Recognition of an ArnR1-like protein by a minibinder

The target is an archaeal protein containing an ArnR1-like winged helix-turn-helix domain. Its binding site combines a beta-strand edge, neighboring hydrophobic side chains, and a surface of helices and loops.

The target sequence, which may be one domain of the protein: MSDFDYIDLEILYQAKKSKNGISPEIISKPDVFTPDIWELAEKFTTLQEKKLLSKNQEGLFKITKAGINTFWHTESPLWQNLLKLLRIKPLSDAECAMYLEEPIPAVQQALEMIREKGYVMMTPLRKDTKLLKMYEILPEGVEHVKTAGRYNLLTTKPGDKLVIELENGEGILYEIIDDLVNPLRMIMTLSKEQVNEYK

The starting 75-residue minibinder: MKKKVIVIKAKELDEIIELLERNPDFFERKPSNDLTEEEVIEKVLMNALADKHNISLKPVKEIVLDYMEIKKARQ

In silico complex, binder last:
């Protein structure tokens, strides 16, 4: 079961998009979605108690770092954020791209990958004259999110190595370092034999 | 030892770039995505590598930026 529902998602999304902050009154307007103002106010209070929102001096709510990390974790691969999003409800690829603020081709690639892994299913839906690709999380996807957790999202550490293998078989060796400005250091070029030793 | 080695094939990155360049609609700006063509390519490559190899996005971004510079230099 997800810790968040659609109202939580929409509040956090609107708070993320807002430059100056939001309130129940600001987002209760009919063109966004239509929960009543009291339900919204309770949700804002709950999200603030969870430290996912904070209230500024003007009484408006802003998203916190922890709030961003709910669906938009900057260290996480896109496919993991997609699974967290799809735990809320089935969504089209375009809706996923909208909520995560990612390019549609990136979302489409990640959705196809997790569909191939059996974590989601795709159902075509005809709406008006358009064919939508609707994605729905499957039990295996839910279980993966529960067991993968944040630790799997941060699987690389200082000292880990990366190699780009060029078309001629030679490569470039990089190392991850503990540097806030540039976490990647080019170490050396590799011969074809040296690249093969890393495989 | 906690160190691991991840090998990324340049050919794989090039294939993704070619796919994107054949579909210019992917570069169309929208309210949800107001990125330049280069920024779209960078994000698609970053996410593809991070997704495939389960890597943190920061080092992957640097790899993608460096590869795009290498590709330009070899024109």
């Amino acid at each position: 079961m997800s810790d968040f529902d659609y109202i939580d998602l929409e509040i956090l999304y609107q708070a993320k998009k807002s430059k100056n902050g939001i309130s129940p009154e600001i987002i209760s307007k009919p063109d966004v979605f239509t929960p009543d103002i009291w339900e919204l106010a309770e949700k804002f209070t709950t999200l603030q108690e969870k430290k996912l929102l904070s209230k500024n001096q003007e009484g408006l709510f802003k998203i916190t770092k922890a709030g961003i990390n709910t669906f938009w974790h900057t260290e996480s691969p896109l496919w993991q954020n997609l699974l967290k999003l799809l735990r809320i409800k089935p969504l089209s690829d375009a809706e996923c791209a909208m909520y995560l603020e990612e390019p549609i081709p990136a979302v489409q690639q990640a959705l196809e990958m997790i569909r191939e892994k059996g974590y989601v299913m795709m159902t075509p839906l005809r709406k008006d004259t358009k064919l939508l690709k609707m994605y729905e999380i499957l039990p295996e996807g839910v279980e993966h999110v529960k067991t993968a957790g944040r630790y799997n999202l941060l699987t690389t550490k200082p000292g880990d190595k990366l190699v780009i293998e060029l078309e001629n078989g030679e490569g470039i060796l990089y190392e991850i370092i503990d540097d806030l400005v540039n976490p990647l250091r080019m170490i050396m070029t590799l011969s074809k034999e040296q690249v093969n030793e890393y495989k | 030892m906690k160190k691991k080695v991840i090998v990324i094939k340049a050919k794989e990155l090039d294939e993704i770039i070619e796919l994107l360049e054949r579909n210019p609609d992917f570069f169309e700006r929208k309210p949800s995505n107001d990125l330049t063509e280069e920024e779209v390519i960078e994000k698609v490559l970053m996410n593809a590598l991070a997704d495939k190899h389960n890597i943190s996005l920061k080092p992957v971004k640097e790899i993608v930026l460096d590869y795009m510079e290498i590709k330009k230099a070899r024109q």

All structures here are computed, and the binding outcomes are predictions drawn from them rather than measurements. Initially, the binder's strand pairs with target residues K161 to E165. Its second helix lies against the target's L78, W79 and E102 to A106, and its third covers a target patch formed by L162, I164, Y174 and L184.

The first mutant, I16Q, replaces a first-helix isoleucine that has no stable contact with the target. If this substitution is made, the binder is predicted to bind better. The glutamine grazes target Q109, and a polar side chain may suit this rim position, though so light a contact explains little. I16Q is carried forward.

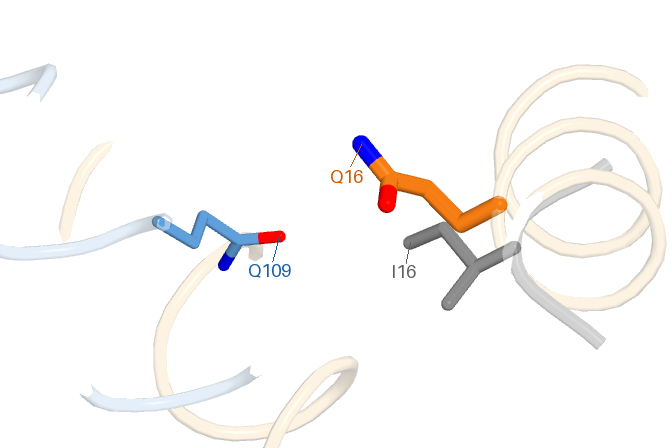
I16Q beside target Q109, with the old side chain gray, the new one orange and the target blue. Here and below, any dashes link polar atoms that lie close in one sampled model; the text follows the consensus of the predictions, so the two can differ.

K3E/I55G alters two loop residues: a lysine that brushes target G159 and an isoleucine that rests on target T156. Its predicted effect is to weaken binding greatly compared with the best design so far. No reliable bound arrangement emerges. Either the charge reversal or the loss of packing and rigidity with glycine could be responsible.

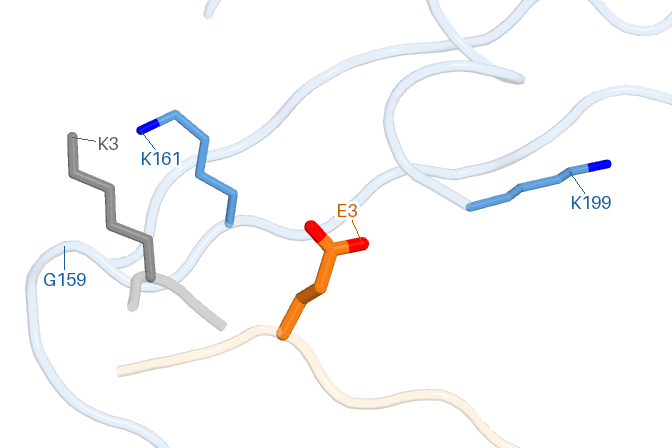
K3E with target G159, K161 and K199.

I6F/I70M changes I6, which packs against target L162 and forms backbone hydrogen bonds with K161 and V163, and I70, which skims target I172 from the third helix. For modeled binding, the pair is detrimental. Phenylalanine keeps the old contacts and adds target T156 and D160, while methionine settles on I172. These extra contacts do not explain the loss.

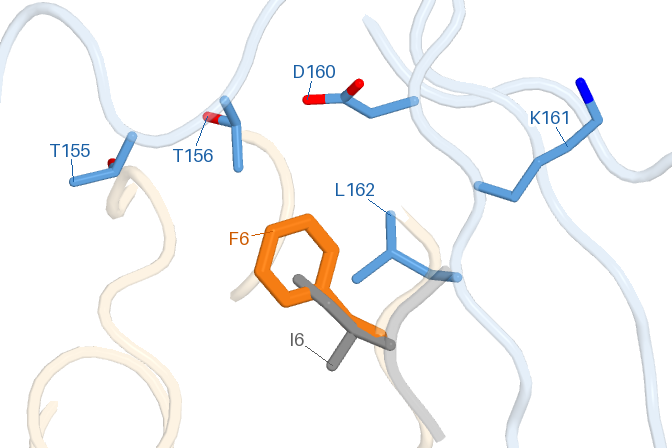
I6F with target T155, T156, D160, K161 and L162.

I63Y replaces the third-helix isoleucine seated among target L162, I164, Y174 and L184. Against the best design so far, it likely loses on binding by a wide margin. The binder can no longer be placed with confidence, suggesting that tyrosine is too bulky or too polar for this hydrophobic patch.

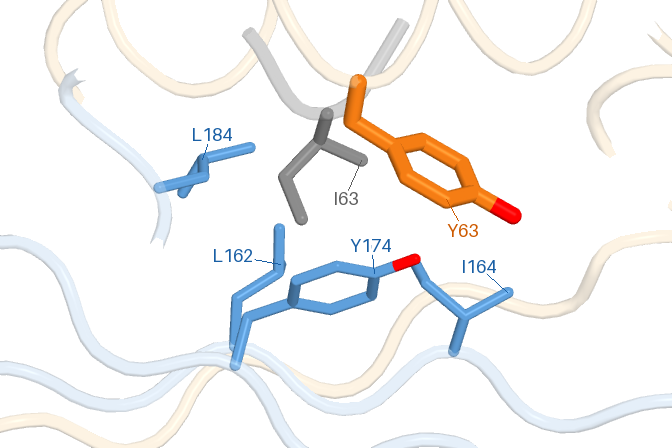
I63Y with target L162, I164, Y174 and L184.

F26W enlarges a loop aromatic that lies on target P105. With it, the binder is predicted to bind less tightly. Tryptophan still meets P105 but finds no new partner, so its larger ring may be harder to accommodate while offering nothing in return.

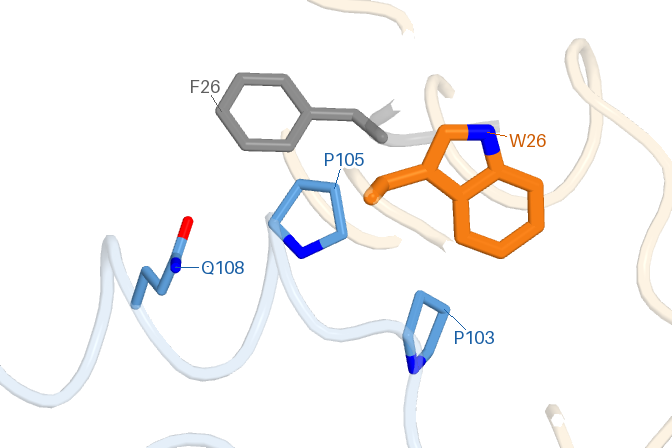
F26W with target P103, P105 and Q108.

R74Y changes an arginine at the end of the third helix, in glancing contact with target L166. If it is made, the binder is expected to bind far worse. Tyrosine holds no lasting contact. Elsewhere, binder V7 gains target V163, but binder K4 loses its backbone bond to target K161, and binder I63 leaves target Y174. The harm may therefore be indirect.

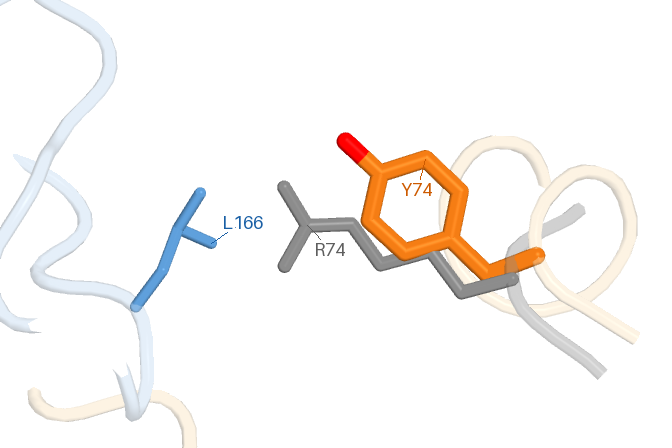
R74Y with target L166.

S32Y replaces a loop serine that lightly touches target Y13 and E101. Its computed effect is to weaken binding sharply. The tyrosine only grazes E101. The contacts give no clear cause, although a large ring could disturb the loop's shape.

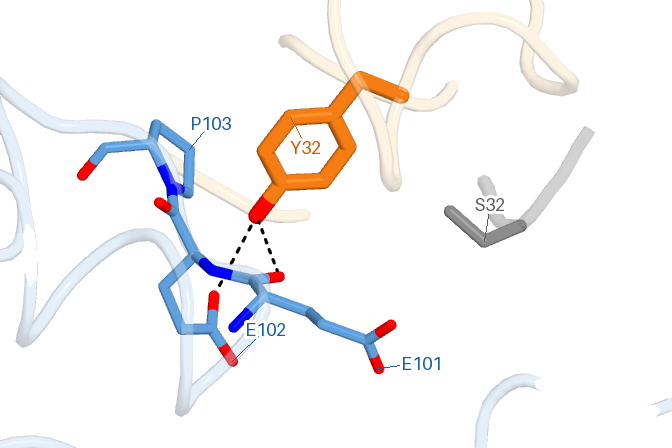
S32Y with target E101, E102 and P103.

I8A trims a strand residue whose backbone hydrogen-bonds to target V163 and E165. For predicted binding, it is severely detrimental, and no dependable complex results. Alanine can form the same backbone bonds, so the isoleucine side chain probably matters by favoring the strand conformation or supporting the packing around it.

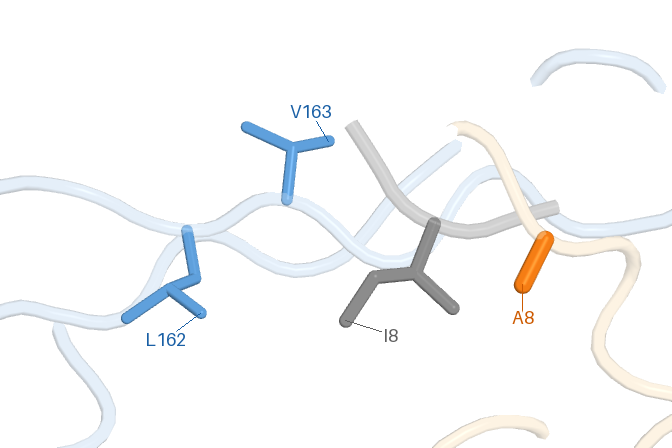
I8A with target L162 and V163.

A50S adds a hydroxyl to a second-helix alanine with no persistent target contact. Against the best design so far, which still carries only I16Q, it likely wins on binding. Serine packs against target P77, perhaps because it is small and polar enough to fit beside that loop. Binder V7 and I8 also gain packing on target V163 and I164, respectively, although backbone bonds to target K161 are lost. A50S is retained.

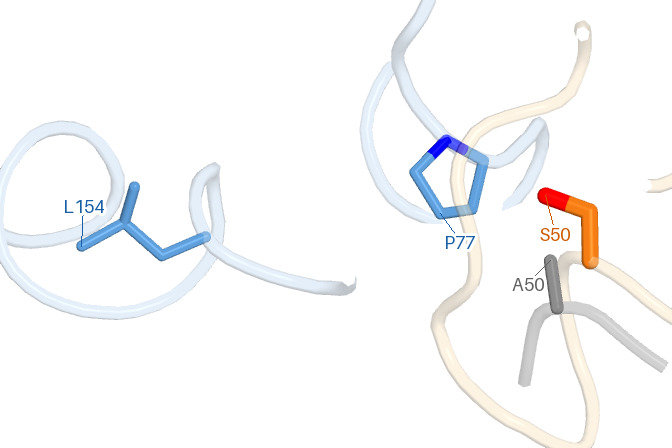
A50S with target P77 and L154.

D51N removes the charge from a second-helix aspartate that hydrogen-bonds to the backbone of target L78 and W79 and lies against W79 and M113. With it, the modeled binder appears to bind less tightly. Asparagine preserves the packing but loses those bonds. A carboxylate is probably the better partner for backbone NH groups at the start of a target helix.

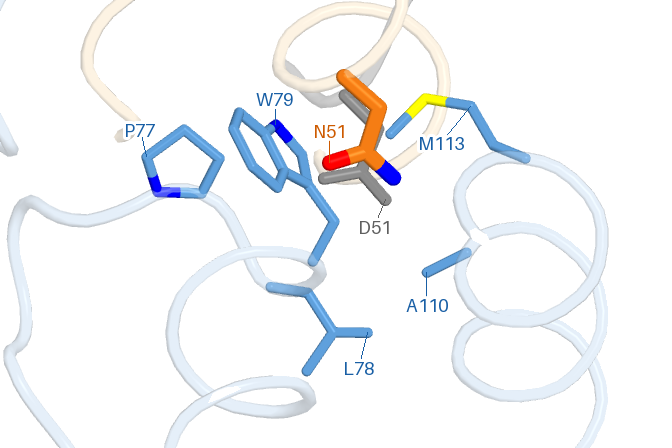
D51N with target L78, W79 and M113.

R29D reverses the charge of a loop residue that makes no regular contact with the target. If it is made, the binder is predicted to bind much worse. Aspartate also finds no partner, while binder I8 loses target I164 and the binder's N-terminus gains contacts. These mixed shifts leave the result unexplained, though the arginine may support the binder's own fold.

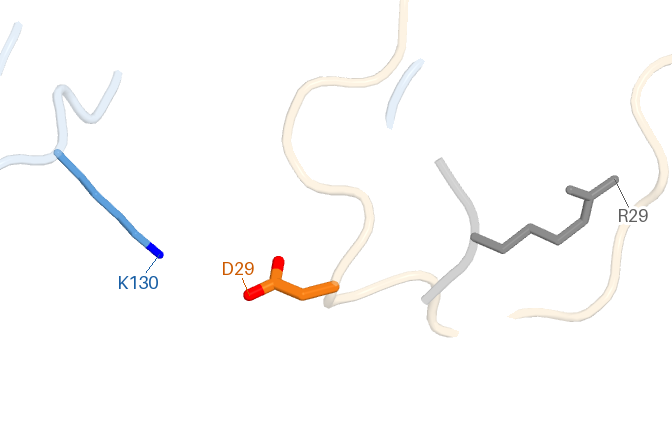
R29D with target K130.

A10D/N47K introduces two charges. A10, in the first helix, bonds through its backbone to target E165 and touches L166; N47, in the second, bonds to target E102 and contacts L78 and A106. The expected effect is to weaken binding greatly. The mutant has no well-defined placement. Aspartate may be repelled by target E165 and E167, or lysine may fit poorly, but the pair does not separate these causes.

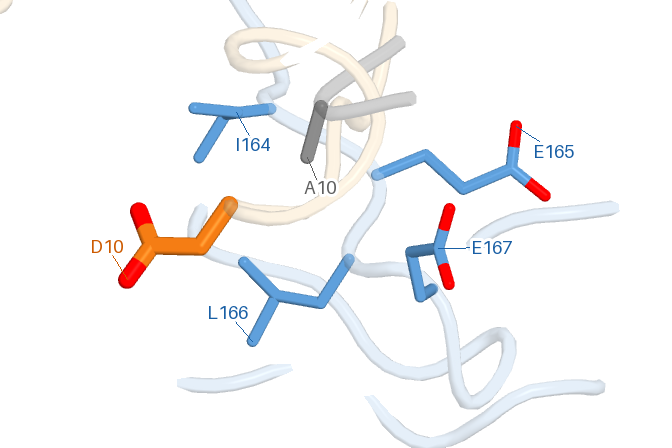
A10D with target I164, E165, L166 and E167.

L57P/I63L alters the third helix, where L57 skims target T74, E75 and S76, and I63 sits on target L162, Y174 and L184. For predicted binding, the pair is beneficial. Proline packs against E75 and S76, leucine keeps L162 and Y174, and the backbone bonds to target K161 return. Proline may stabilize the start of the helix while leucine preserves an aliphatic fit, but neither can be credited alone. Both are carried forward.

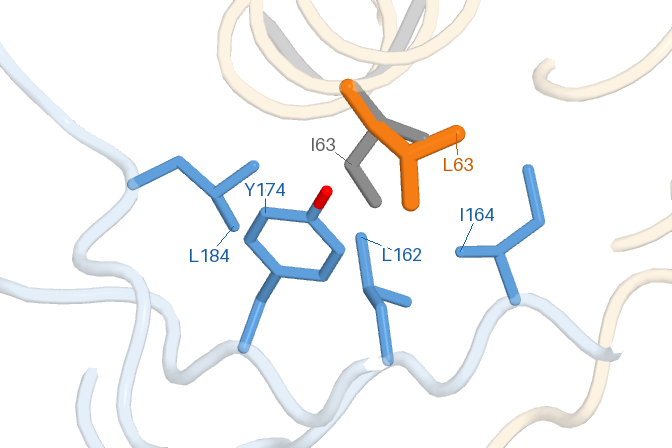
I63L with target L162, I164, Y174 and L184.

N47M/S56R replaces two hydrogen-bonding residues: N47, bonded to target E102, and the loop residue S56, bonded to target E75 and resting on T156. Against the best design so far, it likely loses heavily on binding. No trustworthy binding geometry is found. Both sites may prefer short polar side chains, although either substitution could account for the result.

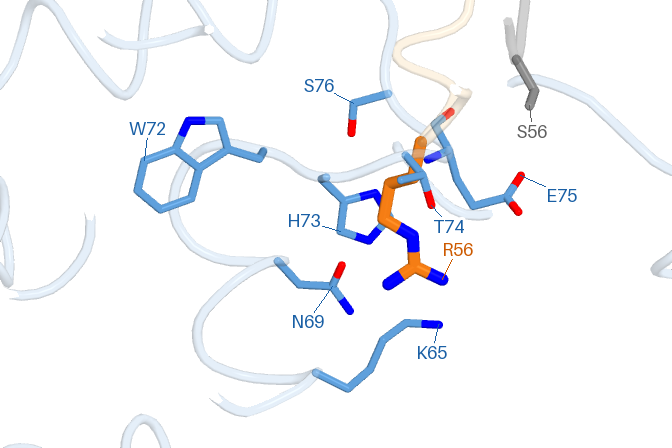
S56R with target H73, T74, E75 and S76.

I8V/L13R shortens the strand isoleucine paired with target V163 and E165 and replaces a first-helix leucine that brushes target I164. With it, the binder is predicted to bind far less tightly, and its position becomes uncertain. As with I8A, a smaller side chain may undermine the strand, but arginine in hydrophobic surroundings is also a plausible cause.

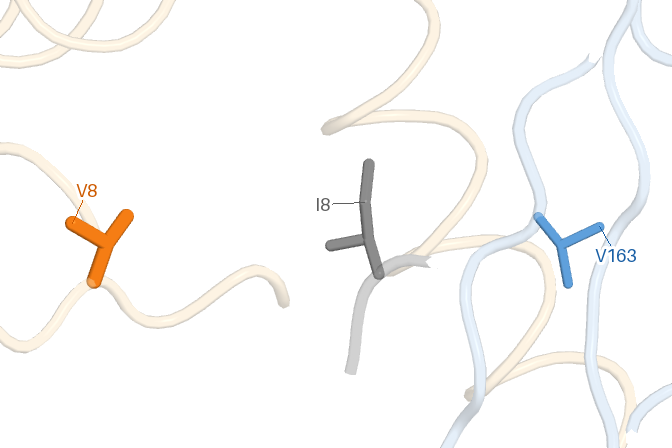
I8V with target V163.

K2Q/L63W changes an N-terminal lysine with no settled target contact and the leucine lying on target L162 and Y174. If it is made, the binder is expected to bind far worse. Glutamine grazes target K157, while tryptophan keeps Y174 but trades L162 for I164. Together with I63Y, this suggests that large aromatics fit poorly here, though a contribution from K2Q cannot be excluded.

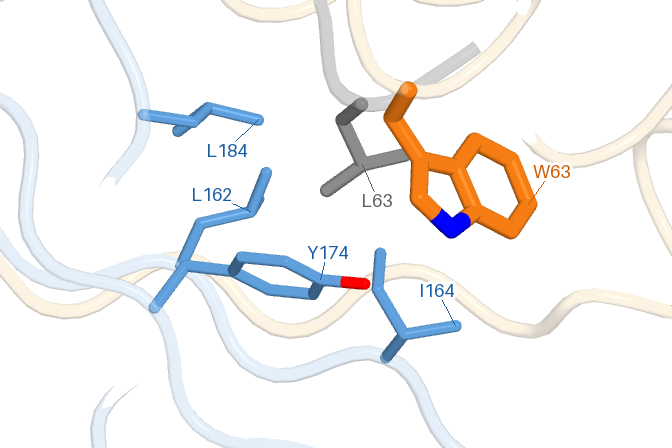
L63W with target L162, I164, Y174 and L184.

The best design overall carries I16Q/A50S/L57P/I63L. Its interface is modeled with confidence, and it is predicted to bind far better than the starting design.

Its sequence: MKKKVIVIKAKELDEQIELLERNPDFFERKPSNDLTEEEVIEKVLMNALSDKHNISPKPVKELVLDYMEIKKARQ

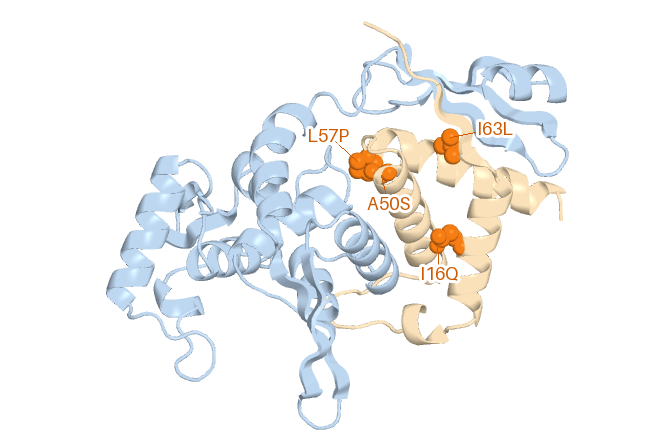
The whole final complex, with the target pale blue, the binder pale orange and the side chains of I16Q/A50S/L57P/I63L as orange spheres.

The predictions favor a binder whose residues 4 to 10 pair with the target's K161 to E165, with isoleucine kept at binder position 8. At binder position 63 they favor a medium-sized aliphatic side chain against target L162 and Y174, and at 51 an aspartate facing the backbone of target L78 and W79. Around these anchors, they favor glutamine at 16, phenylalanine at 26, serine at 50, and proline at 57 in combination with leucine at 63. Paired substitutions argue more tentatively for keeping the binder's small A10 and its polar N47 and S56. The changes to avoid in the binder are large aromatics at 63, a shortened side chain at 8 and loss of the charge at 51, along with aspartate at 29 and tyrosine at 32 or 74, even though those three positions scarcely meet the target.